Interviewer: The target is a bacterial alkene reductase, or possibly one domain of it: MSEPLFEPIVSGALELNNRIVMAPMTRSRASVTGVPSDLAATYYAQRAEAGLIITEGTQPSANGQGYPRTPGMHSPEQIASWRKVTEAVHARGGRIVLQLMHTGRIAHRLNRTVDGPPVAPSAIRAAGQMYTDALGLQDHSMPRALATEEIPSVIDEYRQATINAMLAGFDGVELHGANGYLPMQFLASNSNRRTDHYGGTVQNRARLVIETLEAMADGAGSASRIGLRVSPGNTFNDIQENDPLDLYPYLAKAINPLGLAYLHVQRSGKLPQQEQTFDPIALMRTHFTGPIIATGGFDRESANELLSLGQADMIGFARPFIANPDLVRRFRTAALLAQPDPTTFYTPGPKGYTDYPDSTSSEAA

The starting design is a 76-residue minibinder: SSITPAEFLEVLQREWPEFREDRRRRGDEDSSPRSEEGRDAAILAAYEAFLRRLGKYSDEQIERFAAQLRWSLRLQ

A model of the two together, with the target as the first chain:
Amino acid sequence: MSEPLFEPIVSGALELNNRIVMAPMTRSRASVTGVPSDLAATYYAQRAEAGLIITEGTQPSANGQGYPRTPGMHSPEQIASWRKVTEAVHARGGRIVLQLMHTGRIAHRLNRTVDGPPVAPSAIRAAGQMYTDALGLQDHSMPRALATEEIPSVIDEYRQATINAMLAGFDGVELHGANGYLPMQFLASNSNRRTDHYGGTVQNRARLVIETLEAMADGAGSASRIGLRVSPGNTFNDIQENDPLDLYPYLAKAINPLGLAYLHVQRSGKLPQQEQTFDPIALMRTHFTGPIIATGGFDRESANELLSLGQADMIGFARPFIANPDLVRRFRTAALLAQPDPTTFYTPGPKGYTDYPDSTSSEAA
Amino acid sequence: SSITPAEFLEVLQREWPEFREDRRRRGDEDSSPRSEEGRDAAILAAYEAFLRRLGKYSDEQIERFAAQLRWSLRLQ
Repeated sequence: MSEPLFEPIVSGALELNNRIVMAPMTRSRASVTGVPSDLAATYYAQRAEAGLIITEGTQPSANGQGYPRTPGMHSPEQIASWRKVTEAVHARGGRIVLQLMHTGRIAHRLNRTVDGPPVAPSAIRAAGQMYTDALGLQDHSMPRALATEEIPSVIDEYRQATINAMLAGFDGVELHGANGYLPMQFLASNSNRRTDHYGGTVQNRARLVIETLEAMADGAGSASRIGLRVSPGNTFNDIQENDPLDLYPYLAKAINPLGLAYLHVQRSGKLPQQEQTFDPIALMRTHFTGPIIATGGFDRESANELLSLGQADMIGFARPFIANPDLVRRFRTAALLAQPDPTTFYTPGPKGYTDYPDSTSSEAA
Repeated sequence: SSITPAEFLEVLQREWPEFREDRRRRGDEDSSPRSEEGRDAAILAAYEAFLRRLGKYSDEQIERFAAQLRWSLRLQ
């Protein structure tokens, strides 16, 4: 019998060969207009033995871009380029979902092709800095608060991008509701000071996420192809949550009837500045009834342990997948893992992207 | 003084391999179990110290290199 990590699973409409998930990781190889690199098909196909690939964060609209050279899913050229990626992954028997990432206030004007400020639930600048190709690190731009009447248009960006993702051949779509991006900016009390039906109470702050998931399910033709990523208690990108033990149980219960493919829980390891006072994976497992992907600091042993305990159904791996295209085989054989080179996480070109050798290559030694 | 992103990348690609070798020789590699963020912070501090020992860069340049590397260690 194989270890739980290597057993197949059906997650909504997703038929996965194992429980190993390639977590979403920004790689900044897209063109200035958000077209995926010609290398992206090679990059993702090299890793297609993963039970599921979740792509790098992909903006649903030009206005959703905050980082330099991130891909989009809002133009015909982007759809055509992503189709090459999905075809290459599927040719190797893999499964791939597109992560939609609207960065909201986590942005700088120099990284964007649209005029005007980034949008957010409230006009509150995030602390910290954003890398720009033109000037290096710059403070985040001051955002503009979305008017109430603009919110349906933002939700429609996600609906249309989901339609585009299905046309491009993706197996599903993930809403990035974690790490301080636009959906989490609505969830968190420090970034959402709205007085309309999208702010204040737990119910109101969760409303954008729920309505967006419904719109994405409509765009995909089924909620069984839609995932949600959350990071309860995470302070990344200047988030501060006053009431995560009220908000996240409410959100989990509200989305249970939607029939989502999965809930993806990123646990925070932000130290030394802050300690987590609750287990975000256990919190969501208690209240969400569907499949759970758990991501954050797992290795083969800890992944198998969590699966055996029933605390998650799938395990996400980030940095290991950068350096180890054959990570699944390395786990099966207990092979040594290559260590990723952080100097090439966000640089252009094949170095540190498509050129990591597998465990059978002499270059790997 | 201000550096361009291209100058930052050139410095990083030149100095990072030398830093990793220096860290190995000094026996400063992180062998203790720690969170990924804790290991990143320790490596960043060590790289700053390495750049200071080289004597090639101003304090301002080192601060900018370190800040950009810290940003780069974040996988989104």

Where does it sit?

Designer: Mostly against loops. The target offers aromatic side chains, including Y67, Y131, F236, F345 and Y346, along with a positively charged R319. All structures and effects here come from computational prediction, not measurement. Each trial is compared with the reference, the best design so far.

Interviewer: Say whether S72→I + L73→M raises predicted binding.

Designer: It doesn't; it lowers it. In the binder's third helix, S72 rests against target Y346, while L73 touches target P342 and hydrogen-bonds through its backbone to R319. The variant has no reliable placement, and neither substitution can be blamed alone.

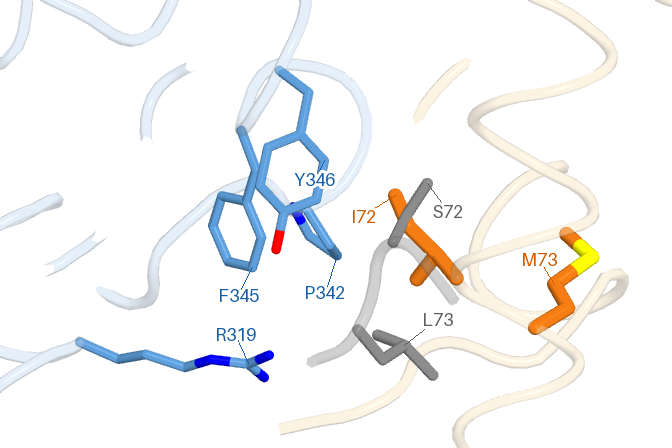
S72→I + L73→M, with old side chains gray, new ones orange, and target R319, P342, F345 and Y346 blue. These views use one predicted model apiece and draw its polar contacts as dashes; the description keeps to bonds found in a majority of the models.

Interviewer: With P5→A + R74→I, would the complex be more or less stable?

Designer: Less stable, by prediction. P5, in the first helix, lies against target Y131 and D133. Binder R74 meets target F236 and hydrogen-bonds to N237 and, through its backbone, Y346. The variant's position is uncertain, so the cause stays open.

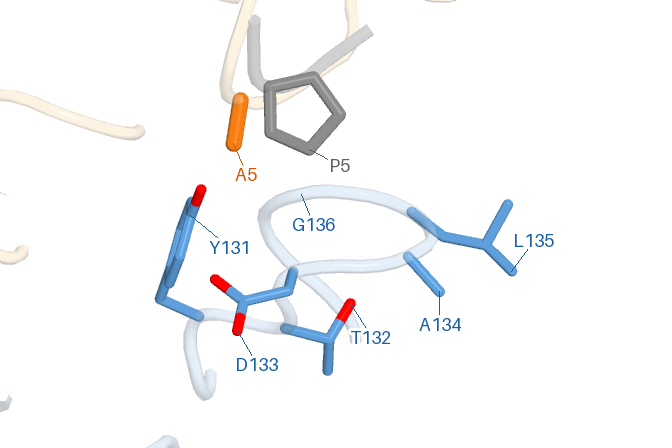
P5→A, overlaid on the reference pose, beside target residues Y131 through G136.

Interviewer: Would E36→D + A67→L tighten or loosen the modelled grip?

Designer: Loosen it. E36, in the second helix, leans on target R319, while A67, in the third, only grazes target L137. Aspartate shortens one side chain and leucine enlarges the other, but their contacts can't be trusted.

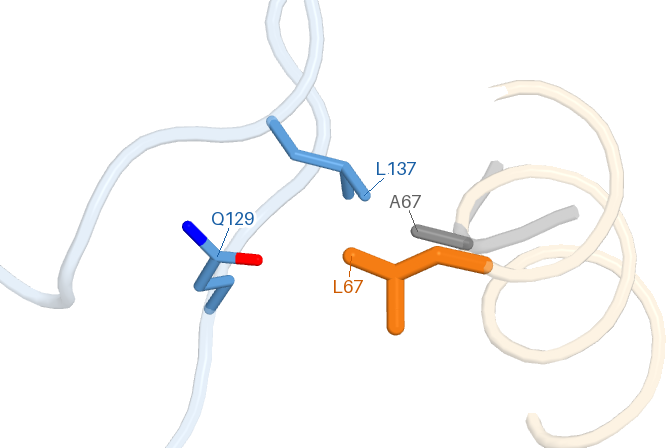
A67→L near target Q129 and L137.

Interviewer: Does L9→Y + R64→L raise predicted binding?

Designer: No, it lowers it, so the starting design remains the reference. Binder L9 touches target T347, and binder R64 has no lasting partner. Tyrosine might fit poorly, but without a dependable pose that is a guess.

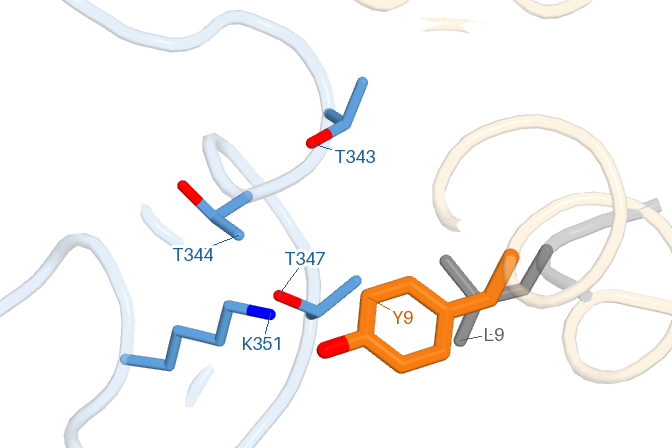
L9→Y near target T343, T344 and T347.

Interviewer: If Q76→I went in, would the complex be more or less stable?

Designer: Far more stable in the prediction, and this becomes the reference. At the binder's tip, glutamine touches target Y67 and F236 and hydrogen-bonds to Y181. Isoleucine instead nestles against target M25, F345 and Y346, its backbone bonding to R319. Binder L75 shifts from target M25 to T26 and Y67, and a backbone bond to target Y346 passes from binder R74 to S72. The likely lesson is that a branched hydrocarbon seats the tail in a hydrophobic patch.

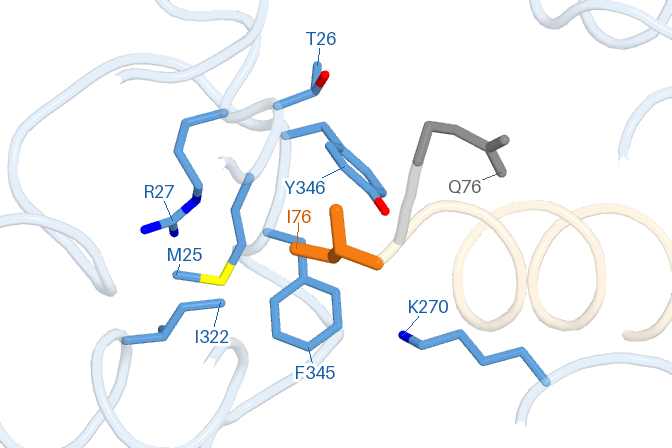
Q76→I, with the old binder overlaid on the new pose, among target M25, I322, F345 and Y346.

Interviewer: Would W71→M tighten or loosen the grip?

Designer: Loosen it greatly, as modelled. In the third helix, W71 spans target Y67, M130, Y131 and L137 and hydrogen-bonds to the backbone of Q129. Methionine has neither the broad ring nor its hydrogen-bond donor, which may be why no convincing pose emerges.

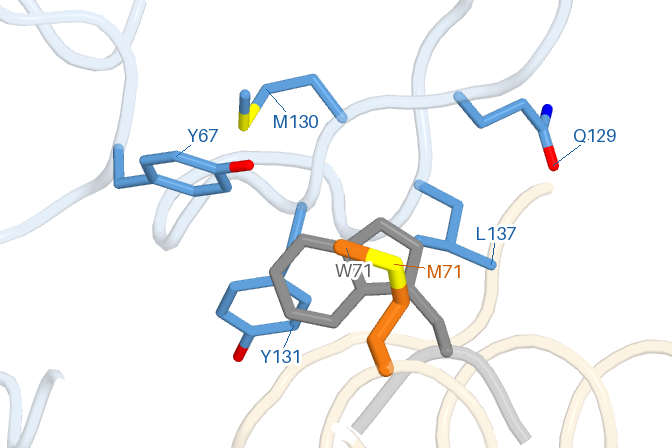
W71→M among target Y67, Q129, M130, Y131 and L137.

Interviewer: Say whether A67→L + R74→T raises binding.

Designer: It doesn't; predicted binding falls. Binder L67 merely brushes target Q129 and L137. T74 keeps the contact with target F236 and adds a backbone bond to Y346. Despite some new packing nearby, binder S72 loses its bond to target Y346, and W71 its bond to target Q129. Those losses may outweigh the gains.

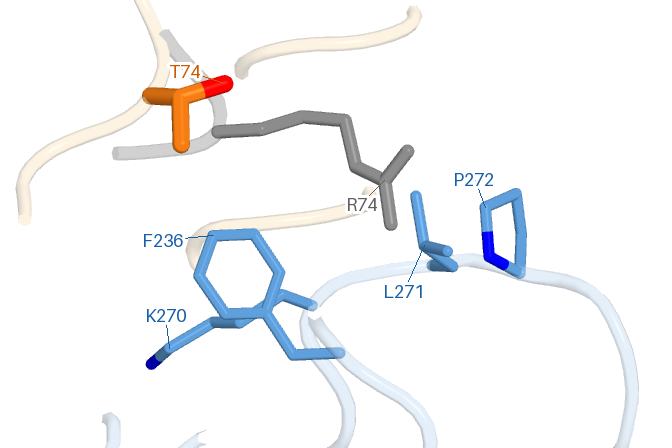
R74→T near target F236, K270 and L271.

Interviewer: Would E36→D + I76→W make the complex more or less stable?

Designer: Far less stable, the prediction says. In the reference, E36 forms a salt bridge with target R319, and I76 fits against target M25, F345 and Y346. Aspartate may fall short, or tryptophan may be too bulky; the variant can't be placed well enough to tell.

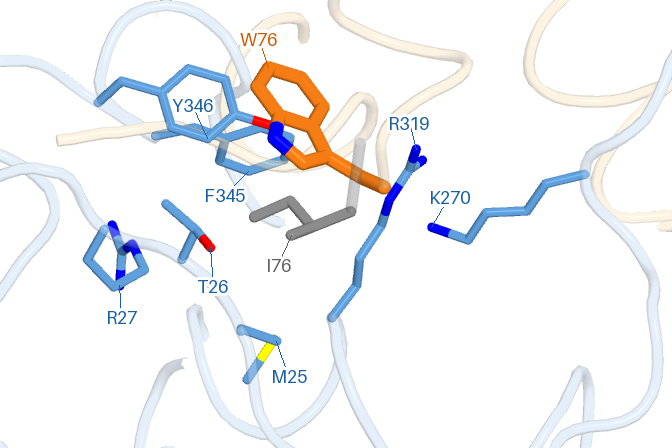
I76→W, overlaid on the reference pose, near target M25, R319, F345 and Y346.

Interviewer: Does L12→E + L75→Y tighten or loosen the hold?

Designer: It is expected to loosen it sharply. Binder L12 touches target T343, and L75 sits among target T26, Y67 and Y346. Added charge at one or a larger, polar ring at the other could spoil that packing, though the new arrangement is unresolved.

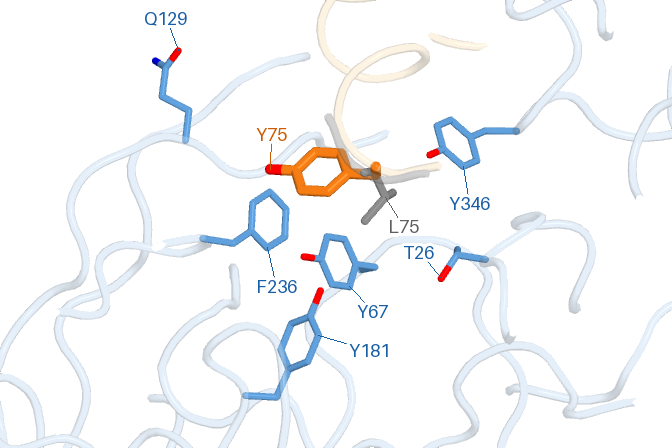
L75→Y among target T26, Y67, Y181 and Y346.

Interviewer: Does S72→I + R74→A raise predicted binding?

Designer: It does, and both substitutions enter the reference. I72 keeps serine's packing and backbone bond with target Y346 and also reaches P342. A74 only skims target F236, where arginine rested, and binder W71 gains target Y346. Extra hydrophobic packing plausibly helps, but neither substitution is tested alone, and S72→I fares worse when paired with L73→M in the starting design.

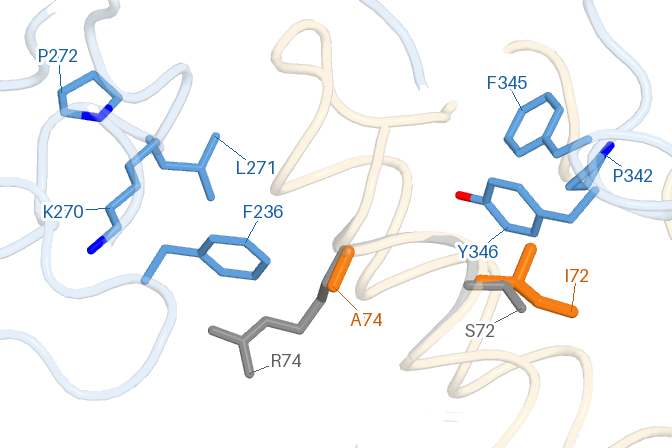
S72→I + R74→A with target F236, P342, F345 and Y346.

Interviewer: With P17→A + L73→F, is the complex more or less stable?

Designer: More stable, as computed, and both carry forward. F73 retains leucine's contact with target P342 and backbone bond to R319. Binder position 17 has no steady partner either way, but nearby Q13 gains a hydrogen bond to the backbone of target T343, and L9 moves from target T347 to Y131. Removing proline may relax the first helix, or the ring may cover P342 better.

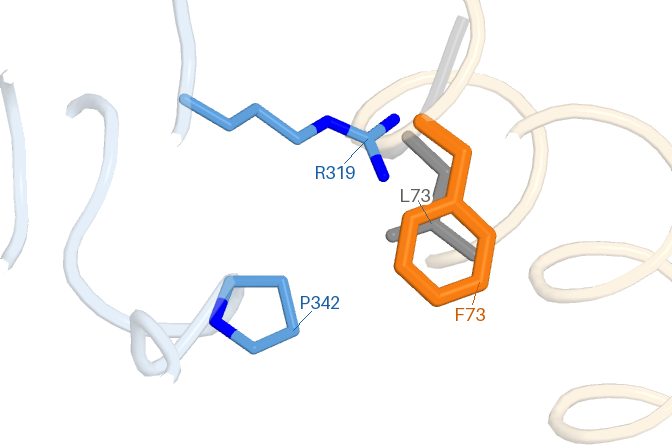
L73→F beside target R319 and P342.

Interviewer: Would W16→Y + D30→E tighten or loosen the predicted grip?

Designer: Neither, likely, so the reference stands. In the first helix, tyrosine lies against target P342 and T343 just as tryptophan does. Binder position 30, in a loop, makes no consistent contact with either acid in place.

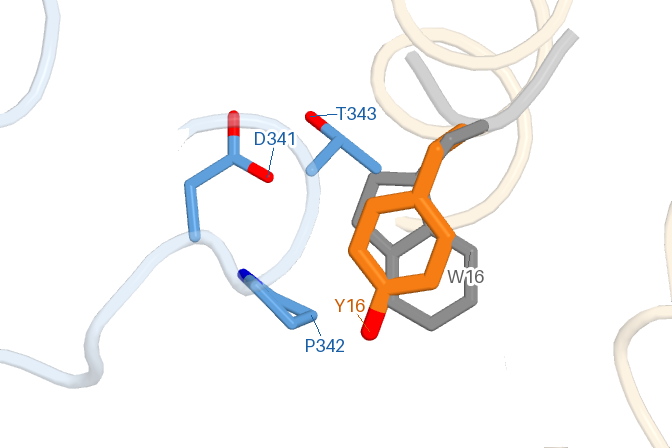
W16→Y beside target D341, P342 and T343.

Interviewer: Say whether L9→S + W71→A raises binding.

Designer: It doesn't; predicted binding drops steeply. Binder S9 gives up target Y131 and scarcely reaches T347. A71 loses tryptophan's aromatic neighbours and its bond to target Q129, leaving a glancing touch on L137. Given the methionine result, losing that ring is probably much of the cause.

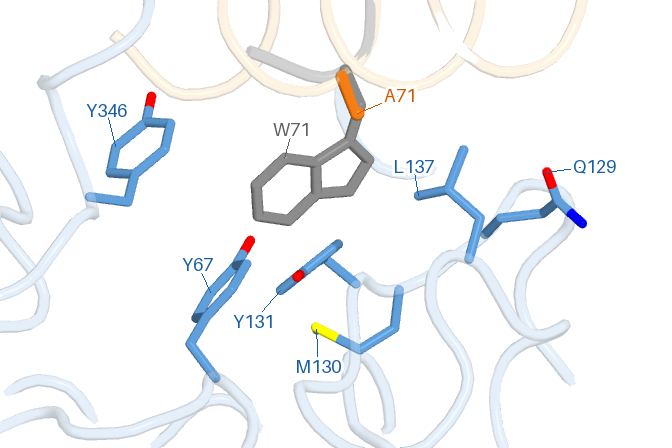
W71→A among target Y67, Q129, Y131, L137 and Y346.

Interviewer: With W16→Y alone, would the complex be more or less stable?

Designer: About equally stable in the prediction, so W16 stays. Either ring covers target P342 and T343, suggesting the smaller aromatic is enough.

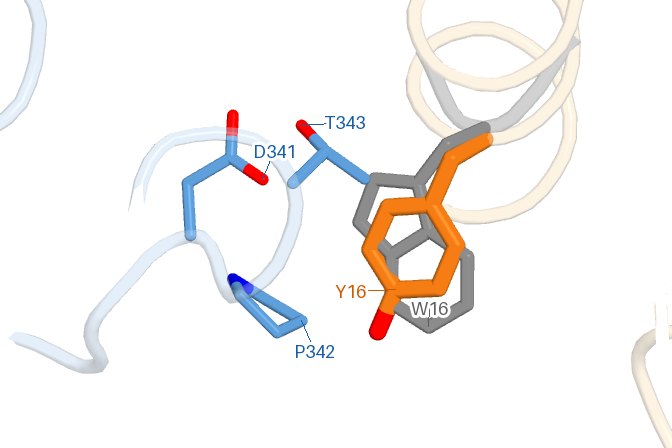
W16→Y with target D341, P342 and T343.

Interviewer: Which design comes out best?

Designer: The one with P17→A + S72→I + L73→F + R74→A + Q76→I, predicted to bind far better than the start: SSITPAEFLEVLQREWAEFREDRRRRGDEDSSPRSEEGRDAAILAAYEAFLRRLGKYSDEQIERFAAQLRWIFALI

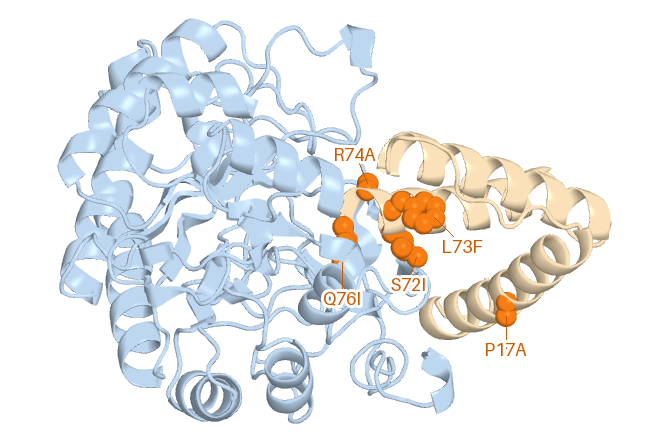
The final complex, with the target pale blue, the binder pale orange and the substituted side chains as orange spheres.

Interviewer: What does this target want from a binder?

Designer: The predictions favor a largely hydrophobic end to the third helix and tail. The clearest evidence is for tryptophan at 71, against target Y67 and Y131, and isoleucine at 76, against target M25, F345 and Y346. Isoleucine at 72, phenylalanine at 73, alanine at 74 and leucine at 75 have support only from paired substitutions, as does alanine at 17.

Backbone hydrogen bonds tie that end to target R319 and Y346, and binder D40 adds a salt bridge to R319, though its value is untested. The first helix contributes L9, L12, Q13 and an aromatic at 16, where tryptophan and tyrosine serve about equally.

Above all, the predictions argue against stripping the ring from 71. Less certainly, they disfavor bulky aromatics at 75 or 76 and an acid at 12.